# Mutating a nanobody against a Nif11 domain-containing protein

Target, a Nif11 domain-containing protein from Nostoc (possibly a single domain of it): MDSKTLQQLQDEIQQKLLESVQNAGLDSVLEKYGVLDDKTLKVQWQCNLDPNEIKSGDAADEQGIVLMQRSWCVPCPSNGNPLGCNC

Starting nanobody, numbered sequentially: QVQLVESGGGLVQAGGSLRLSCAASGSGYRLLIMGWYRQAPGKQRELVAAINMYGLIYYADSVKGRFTISRDNAKNTVYLQMNSLKPGDTAVYYCNLEAQYGYVEYEYWGQGTQVTVSS

This is the structural model for those sequences.
């Protein structure tokens, strides 16, 4: 897999996961249990490809590829937005 | 780099309507979260409405049913349609957004636009 294709894969996976987290309604869950104003929920994920699934000439032998590490906080710590933000 | 241009504020009589716009300039970014905040004299700034890039929306209880947030992705613009305005809605309204450049995110604030609702 060449580097351009790998970046497109990273972008698509990142977008799908971020969409899922943003659309999960986590603010409603926090509100239901009375903690929306008291707590910040931090959701973290890391996506890795198994080296055996990548046949690109750009990668070093035996090294895994970390596609992304992201965090989403609900509510947003910097401005209080209940929809959240990257953190 | 993103620059925000807010417009649509002004003086209106109670019961009237205004539409605020916040246009984000530049290219090479995605708008993840957009929102409107307001601050009246002597009060803390408060969130009025927010929308994310997938269309999930939040409204403050004080504006539900009267205000509508929307976005136009082609123009990188967020709108706040404000109907049935009350004197208590008088404030400076600020646009806020989180823009993503590749894997890095930045928060931007507008300069503010005055909304005044007379009795």
């Amino acid at each position: 897999m060449d580097s351009k294709t790998l970046q497109q894969l990273q972008d698509e996976i990142q977008q799908k996961l971020l969409e899922s987290v943003q659309n999960a309604g986590l603010d409603s869950v926090l509100e239901k249990y009375g903690v929306l104003d008291d707590k910040t929920l931090k959701v973290q994920w890391q996506c890795n490809l198994d080296p055996n699934e990548i046949k690109s000439g750009d990668a070093a032998d035996e090294q895994g590829i970390v596609l992304m590490q992201r965090s989403w906080c609900v509510p947003c710590p910097s401005n209080g937005n209940p929809l959240g933000c990257n953190c | 780099q993103v620059q925000l241009v807010e417009s649509g504020g002004g003086l209106v009589q109670a019961g009237g309507s205004l539409r605020l716009s916040c246009a984000a300039s530049g290219s090479g970014y995605r708008l993840l979260i957009m929102g409107w905040y307001r601050q009246a004299p002597g009060k803390q700034r408060e969130l009025v409405a927010a929308i994310n890039m997938y269309g999930l929306i939040y409204y403050a209880d004080s504006v539900k049913g009267r205000f509508t947030i929307s976005r136009d992705n082609a123009k990188n613009t967020v709108y706040l349609q404000m109907n049935s305005l009350k004197p208590g809605d008088t404030a400076v309204y600020y646009c806020n957004l989180e823009a993503q450049y590749g894997y890095v995110e930045y928060e931007y604030w507008g300069q503010g636009t005055q909304v005044t609702v007379s009795s």

All structures are computed, and so is every judgment that a mutation strengthens, weakens or maintains binding; none is measured.

## Serine for Asn96, phenylalanine for Tyr103

The starting nanobody is the first template, the best design so far, on which mutations are made. This variant has serine in place of Asn96 and phenylalanine in place of Tyr103, both in CDR3. Asn96 hydrogen-bonds to target Asn79, and the backbone of Tyr103 to target Arg70.

The variant scores below the template and is set aside. It has no reliable pose. Phenylalanine can offer the same backbone bond, whereas serine may be too short to reach Asn79, but neither mutation is tested alone.

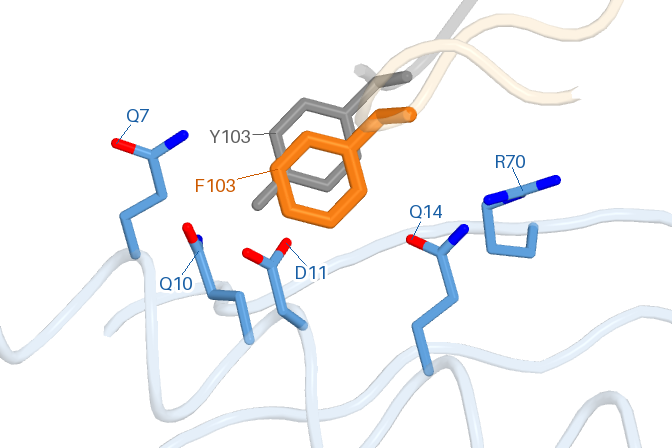
Phenylalanine (orange) in place of Tyr103 (gray), with target Gln10, Asp11, Gln14 and Arg70 (blue). Only one of the repeated predictions is pictured each time, with dashes for its possible hydrogen bonds; only those that persist from model to model count as bonds in the text.

## Histidine for Ala50, asparagine for Tyr54, leucine for Asn96

CDR2 receives histidine in place of Ala50, which rests against target Leu83, and asparagine in place of Tyr54, which grazes target Gln15. Leucine in place of Asn96 completes the variant.

It is predicted to bind much worse and is dropped. Its placement is uncertain, but histidine may crowd Leu83, and leucine's side chain cannot hydrogen-bond to target Asn79.

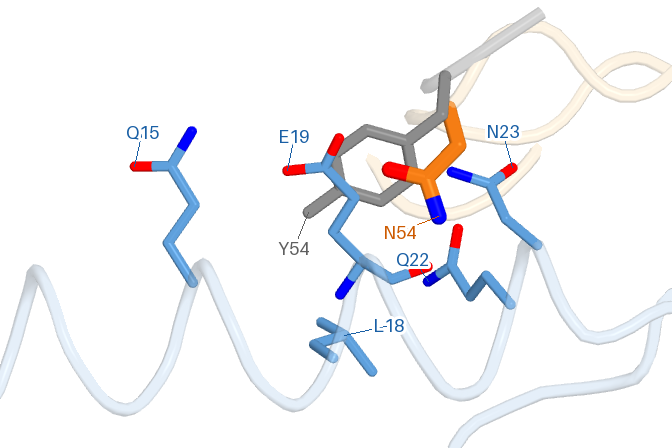
Asparagine in place of Tyr54, overlaid on the template's pose near target Gln15, Glu19 and Gln22.

## Leucine for Met53, valine for Tyr54, tryptophan for Tyr58

This CDR2 variant has leucine in place of Met53, valine in place of Tyr54 and tryptophan in place of Tyr58. Met53 has no consistent partner, Tyr54 only brushes target Gln15, and Tyr58 lies against target Pro82 and Leu83.

The combination is predicted to be beneficial and becomes the template. Val54 nestles against Glu19, Gln22 and Asn23 of a target helix, while Trp58 keeps the tyrosine's partners. Binder Leu53, through its backbone, and Asn52 both gain hydrogen bonds to target Gln22. Binder Arg30 gains one to target Gln15, although binder Leu56 leaves target Leu83. Closer seating of CDR2 on the helix probably explains the gain, which belongs to the three mutations together.

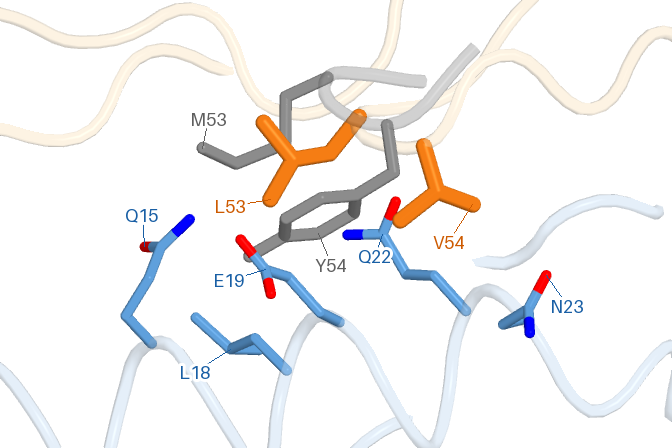
Leucine and valine in place of Met53 and Tyr54, with target Leu18, Glu19, Gln22 and Asn23.

## Glutamate for Gln100

The sole mutation is glutamate in place of Gln100, a CDR3 residue in faint contact with target Gln14, Gln15 and Leu18.

It is expected to hurt considerably, and the template stays. No dependable pose emerges. Perhaps, with the loops arranged as they are here, the new charge finds no partner to repay its loss of water.

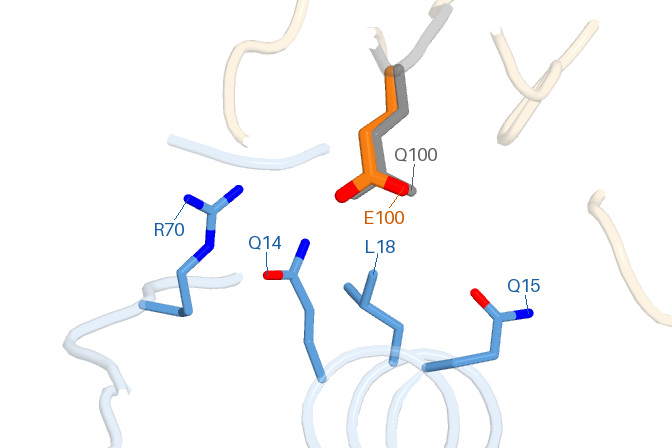
Glutamate in place of Gln100, overlaid on the template's pose near target Gln14, Leu18 and Arg70.

## Lysine for Leu53

Next comes lysine in place of Leu53, whose backbone hydrogen-bonds to target Gln22.

This variant scores far below the template and is discarded, with no trustworthy pose. A backbone bond does not explain a side-chain preference, though the position may tolerate charge poorly.

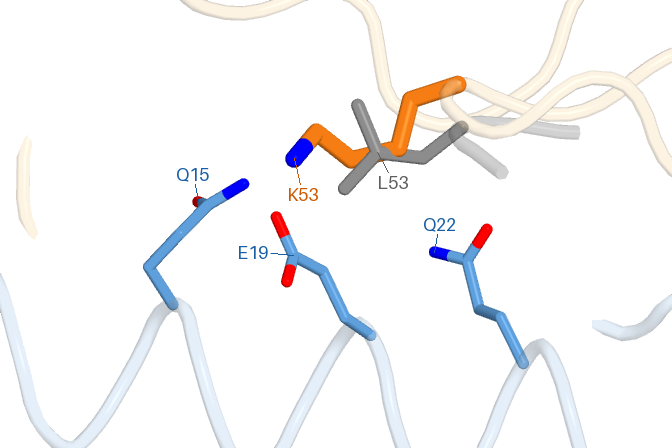
Lysine in place of Leu53, overlaid on the template's pose near target Gln15, Glu19 and Gln22.

## Leucine for Tyr103

Here leucine stands in place of Tyr103. The tyrosine lies against target Gln10 and Gln14, hydrogen-bonds to the backbone of target Gln10 and Asp11, and uses its own backbone to bond to target Arg70.

The mutation is predicted to be neutral and is not adopted. Leucine retains only the bond to Arg70, suggesting that the tyrosine's other contacts add little.

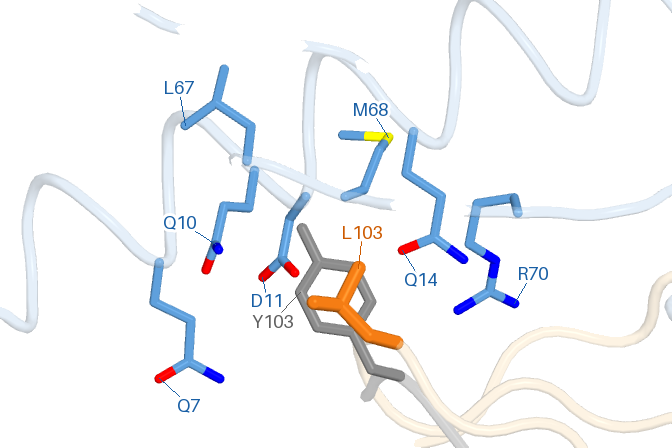
Leucine in place of Tyr103, with target Gln10, Asp11, Gln14 and Arg70.

## Tyrosine for Val54, aspartate for Trp58

Tyrosine goes in place of Val54, which sits on target Glu19, Gln22 and Asn23, and aspartate in place of Trp58, which covers target Pro82 and Leu83.

The pair is predicted to be strongly deleterious and is rejected. The model cannot place it with confidence. A short, charged aspartate is a poor cover for nonpolar residues, and tyrosine may be too bulky to seat closely on the helix.

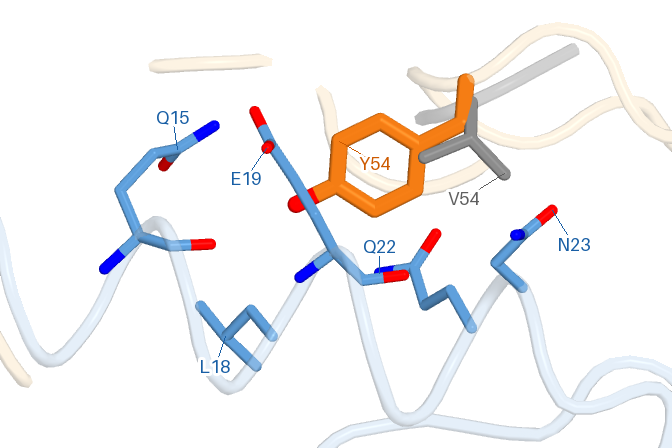
Tyrosine in place of Val54, overlaid on the template's pose near target Glu19, Gln22 and Asn23.

## Phenylalanine for Leu53, aspartate for Trp58

Aspartate in place of Trp58, over target Pro82 and Leu83, now accompanies phenylalanine in place of Leu53, the backbone partner of target Gln22.

Predicted binding is much worse, so the template stands. The pose is again unresolved. Aspartate is common to both variants, which casts suspicion on it without clearing either companion.

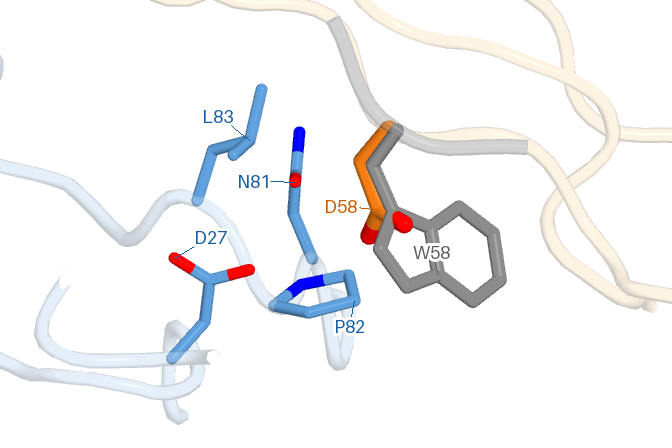
Aspartate in place of Trp58, overlaid on the template's pose near target Asp27, Pro82 and Leu83.

## Proline for Leu32, glutamate for Gln100

This variant combines proline in place of Leu32, in CDR1, with glutamate in place of Gln100. Leu32 only skims target Gln22 and Asn86, and Gln100 skims target Gln14, Gln15 and Leu18.

It scores far above the template and replaces it. Pro32 fits against target Leu18 and Trp72, and its backbone hydrogen-bonds to target Gln22. Glu100 hydrogen-bonds to target Gln14 and forms a salt bridge with target Arg70. Since the glutamate alone is predicted to hurt, proline makes the difference, perhaps by shaping CDR1 so that the charge reaches a partner. Proline is never tested alone, so the glutamate's contribution remains unknown.

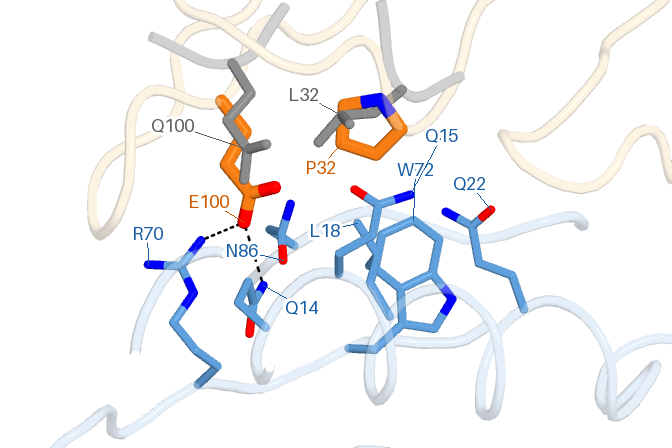
Proline and glutamate in place of Leu32 and Gln100, with target Gln14, Leu18, Gln22, Arg70 and Trp72.

## Leucine for Ile57, arginine for Tyr103

The mutations are leucine in place of Ile57, a CDR2 residue that grazes target Leu83, and arginine in place of Tyr103, which contacts target Gln10 and Arg70.

Together they are expected to hurt greatly, and neither is kept. Leu57 remains peripheral. Arg103 keeps the backbone bond to Arg70 but trades Gln10 for target Val66 and Met68, while binder Pro32 and Asn52 lose their bonds to target Gln22. A positive charge near Arg70 may disturb the fit, though it is not isolated here.

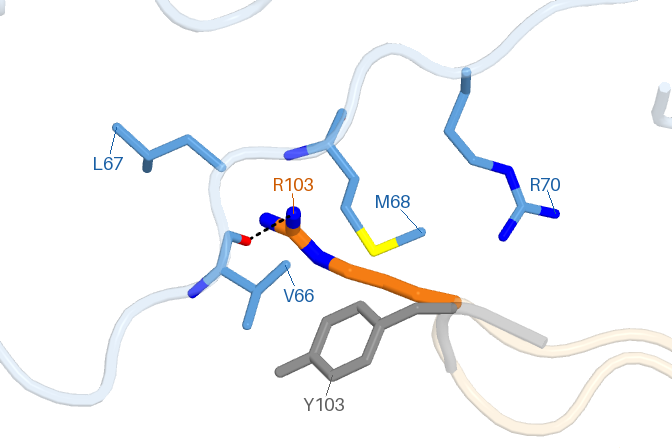
Arginine in place of Tyr103, with the template overlaid on the new pose near target Val66, Met68 and Arg70.

## Glutamine for Glu98

In CDR3, glutamine is put in place of Glu98, which presses against target Asn86 and hydrogen-bonds to its side chain and backbone.

The variant is predicted to bind far worse and is abandoned. Gln98 bonds to target Asn79 instead, the pose shifts, and binder Pro32 loses target Gln22 and Trp72. The two side chains are similar in size, so the carboxylate, which accepts hydrogen bonds at both oxygens, probably anchors this arrangement.

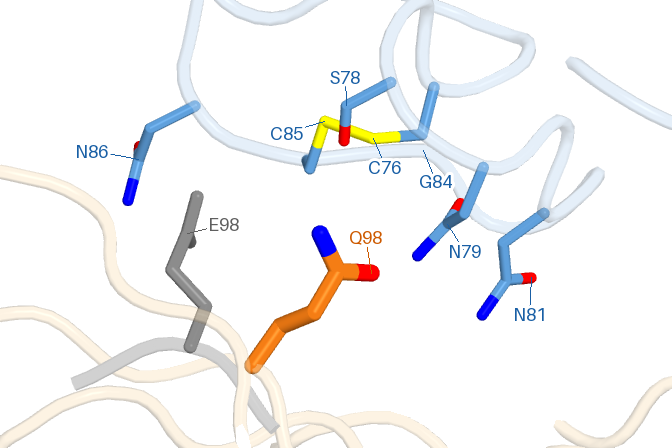
Glutamine in place of Glu98, with target Asn79, Cys85 and Asn86.

## Glutamate for Leu53, serine for Trp58, histidine for Gly102

This variant has glutamate in place of Leu53, serine in place of Trp58 and histidine in place of Gly102. In this template Leu53 lies against target Leu18 and Gln22, Trp58 covers target Pro82 and Leu83, and Gly102 in CDR3 brushes target Asp11 and Arg70.

It scores far below the template, which is retained. Glu53 and His102 find no stable partners, and Ser58 reaches Leu83 but not Pro82. Lost nonpolar packing at two sites is a plausible cause.

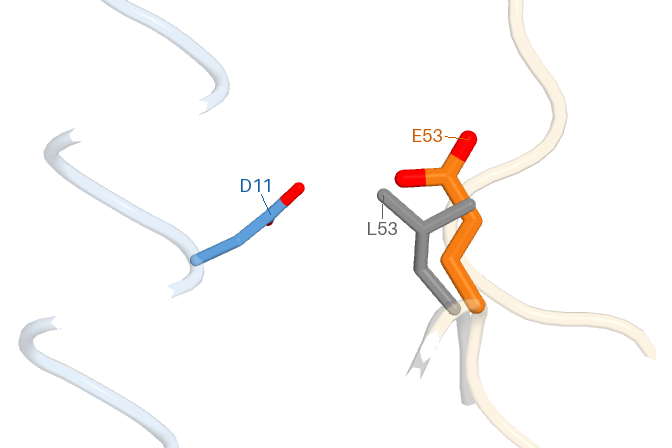
Glutamate in place of Leu53, with the template overlaid on the new pose and target Asp11 shown.

## Phenylalanine for Leu53, tyrosine for Val54

Phenylalanine in place of Leu53 is paired with tyrosine in place of Val54. Between them, the old residues contact target Leu18, Glu19, Gln22 and Asn23.

The pair is predicted to be highly deleterious and is not carried forward. Both rings settle toward target Gln15 and Leu18, away from Gln22. The pose moves, and binder Pro32 loses target Gln22 and Trp72. Adjacent aromatic rings appear too large for the template's seating on the helix.

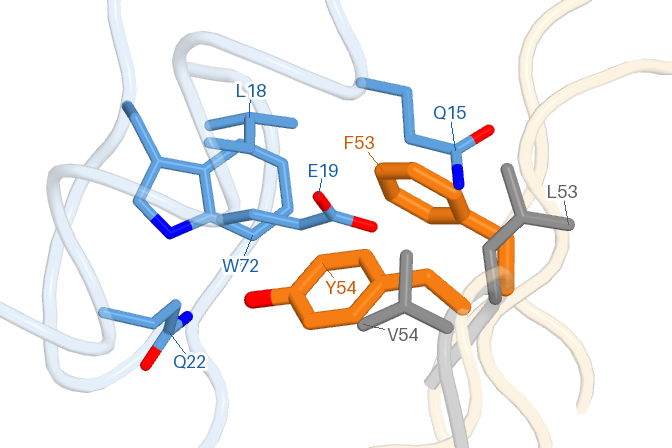
Phenylalanine and tyrosine in place of Leu53 and Val54, with the template overlaid on the new pose near target Gln15, Leu18, Glu19 and Gln22.

## Isoleucine for Leu56, phenylalanine for Trp58, glutamine for Gly102

The variant carries isoleucine in place of Leu56, phenylalanine in place of Trp58 and glutamine in place of Gly102. CDR2's Leu56 touches target Asn23, Trp58 covers target Pro82 and Leu83, and Gly102 is at the interface's edge.

It scores about level with the template, which stays. Ile56 and Phe58 keep their predecessors' partners, and Gln102 merely grazes target Gln7. Position 58 seems able to work with any of the three aromatic rings tried.

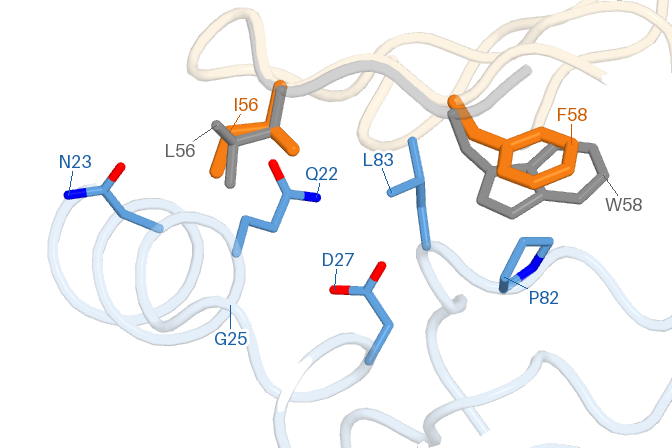
Isoleucine and phenylalanine in place of Leu56 and Trp58, with target Asn23, Pro82 and Leu83.

## Isoleucine for Pro32, tyrosine for Asn52

Isoleucine is introduced in place of Pro32, and tyrosine in place of CDR2's Asn52. Both old residues hydrogen-bond to target Gln22, and the proline also lies against target Leu18 and Trp72.

The variant is predicted to bind much worse and is set aside. Ile32 keeps only Leu18. Tyr52 touches target Gln22, Trp72 and Leu83 and bonds to target Asn81 and Gly84, but both hydrogen bonds to Gln22 vanish. Binder Ile33 and Leu47 also lose packing on the target's Asn81–Leu83 loop. The new contacts apparently come at the expense of more useful ones.

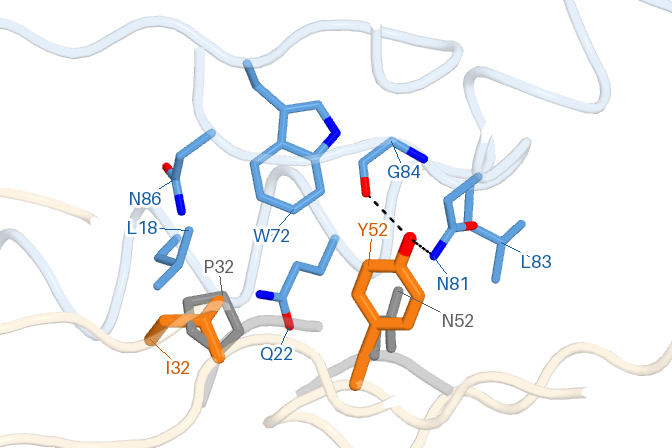
Isoleucine and tyrosine in place of Pro32 and Asn52, with target Leu18, Gln22, Trp72, Asn81 and Leu83.

## Leucine for Tyr103, alongside Pro32 and Glu100

Leucine in place of Tyr103 is tried on the current template, where the tyrosine touches and hydrogen-bonds to target Gln10 and bonds through its backbone to target Arg70.

The mutation is expected to help, and the variant becomes the template. Leu103 keeps the backbone bond and fits among target Gln10, Gln14, Met68 and Arg70. Binder Arg30 gains a salt bridge with target Asp11, while binder Leu53 loses target Leu18. This mutation was neutral in the earlier prediction, so Pro32 and Glu100 probably position CDR3 where leucine can pack more fully.

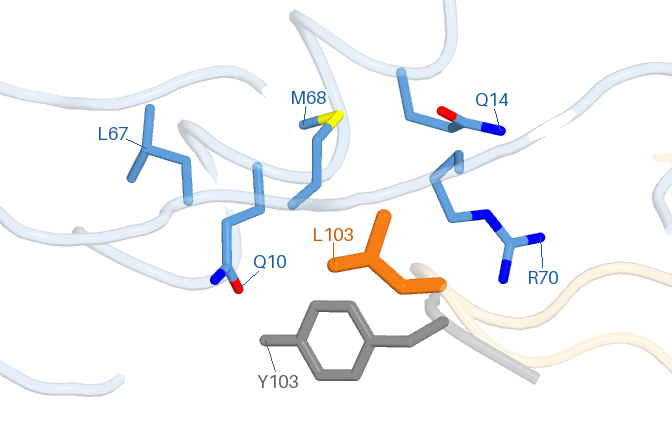
Leucine in place of Tyr103, with target Gln10, Gln14, Met68 and Arg70.

## Glutamate for Leu53, aspartate for Glu98, tyrosine for Leu103

Glutamate in place of Leu53 joins aspartate in place of Glu98 and tyrosine in place of Leu103. The old residues hydrogen-bond to target Gln22, Asn86 and Arg70, respectively, and Leu103 also packs around target Met68.

The variant scores far below the template and is discarded. No credible pose is found. Tyrosine undoes the preceding gain, position 53 is again charged, and aspartate may fall short of Asn86, but their effects cannot be separated.

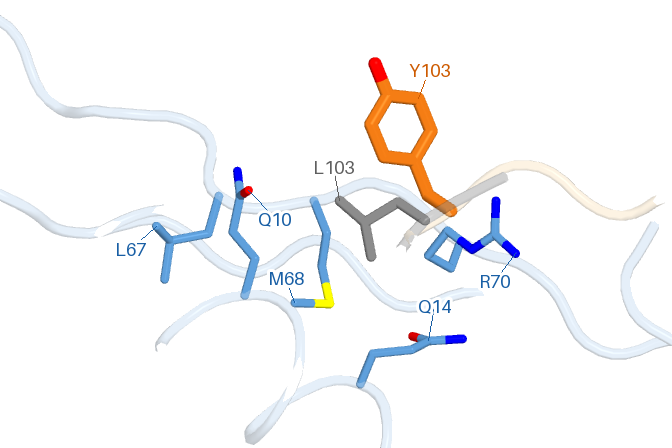
Tyrosine in place of Leu103, overlaid on the template's pose near target Gln10, Gln14, Met68 and Arg70.

## What the target wants from a binder

The best design carries Pro32, Leu53, Val54, Trp58, Glu100 and Leu103. It is predicted to bind far better than the starting nanobody, with a confidently modelled interface.

Its sequence: QVQLVESGGGLVQAGGSLRLSCAASGSGYRLPIMGWYRQAPGKQRELVAAINLVGLIWYADSVKGRFTISRDNAKNTVYLQMNSLKPGDTAVYYCNLEAEYGLVEYEYWGQGTQVTVSS

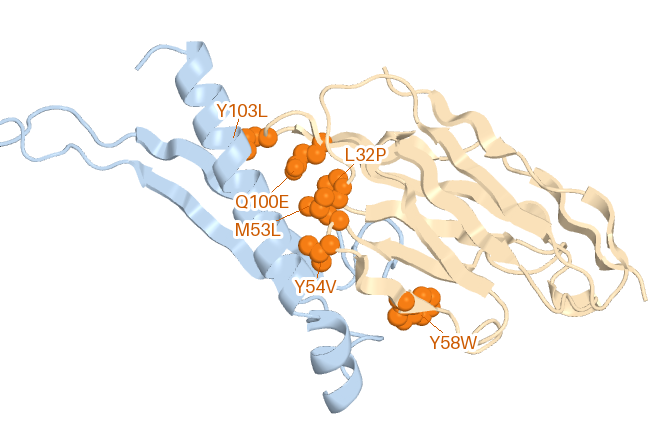
The final complex, with the target pale blue, the binder pale orange and the side chains that differ from the start as orange spheres.

Along the target helix around Gln22, the predictions favor compact binder side chains: proline at 32, which also meets target Trp72, asparagine at 52, and leucine and valine at 53 and 54. Over target Pro82 and Leu83, they favor an aromatic ring at binder position 58, supported by the nonpolar Ile33, Leu47 and Ala50.

Elsewhere the favored contacts are largely polar. Binder Glu98 holds target Asn86, and binder Tyr37, Asn96 and Glu107 hydrogen-bond to target Asn79. Target Arg70 pairs with binder Glu105 and Glu100, and target Asp11 with binder Arg30. Leucine at binder position 103 adds packing around target Met68 and Arg70.

The clearest things to avoid in the binder, each tested alone, are lysine at 53, glutamine at 98, and glutamate at 100 without Pro32. On evidence from combined mutations only, the predictions also disfavor glutamate at 53, aromatic bulk at 52 to 54, small polar residues at 58, arginine at 103 and replacement of Asn96.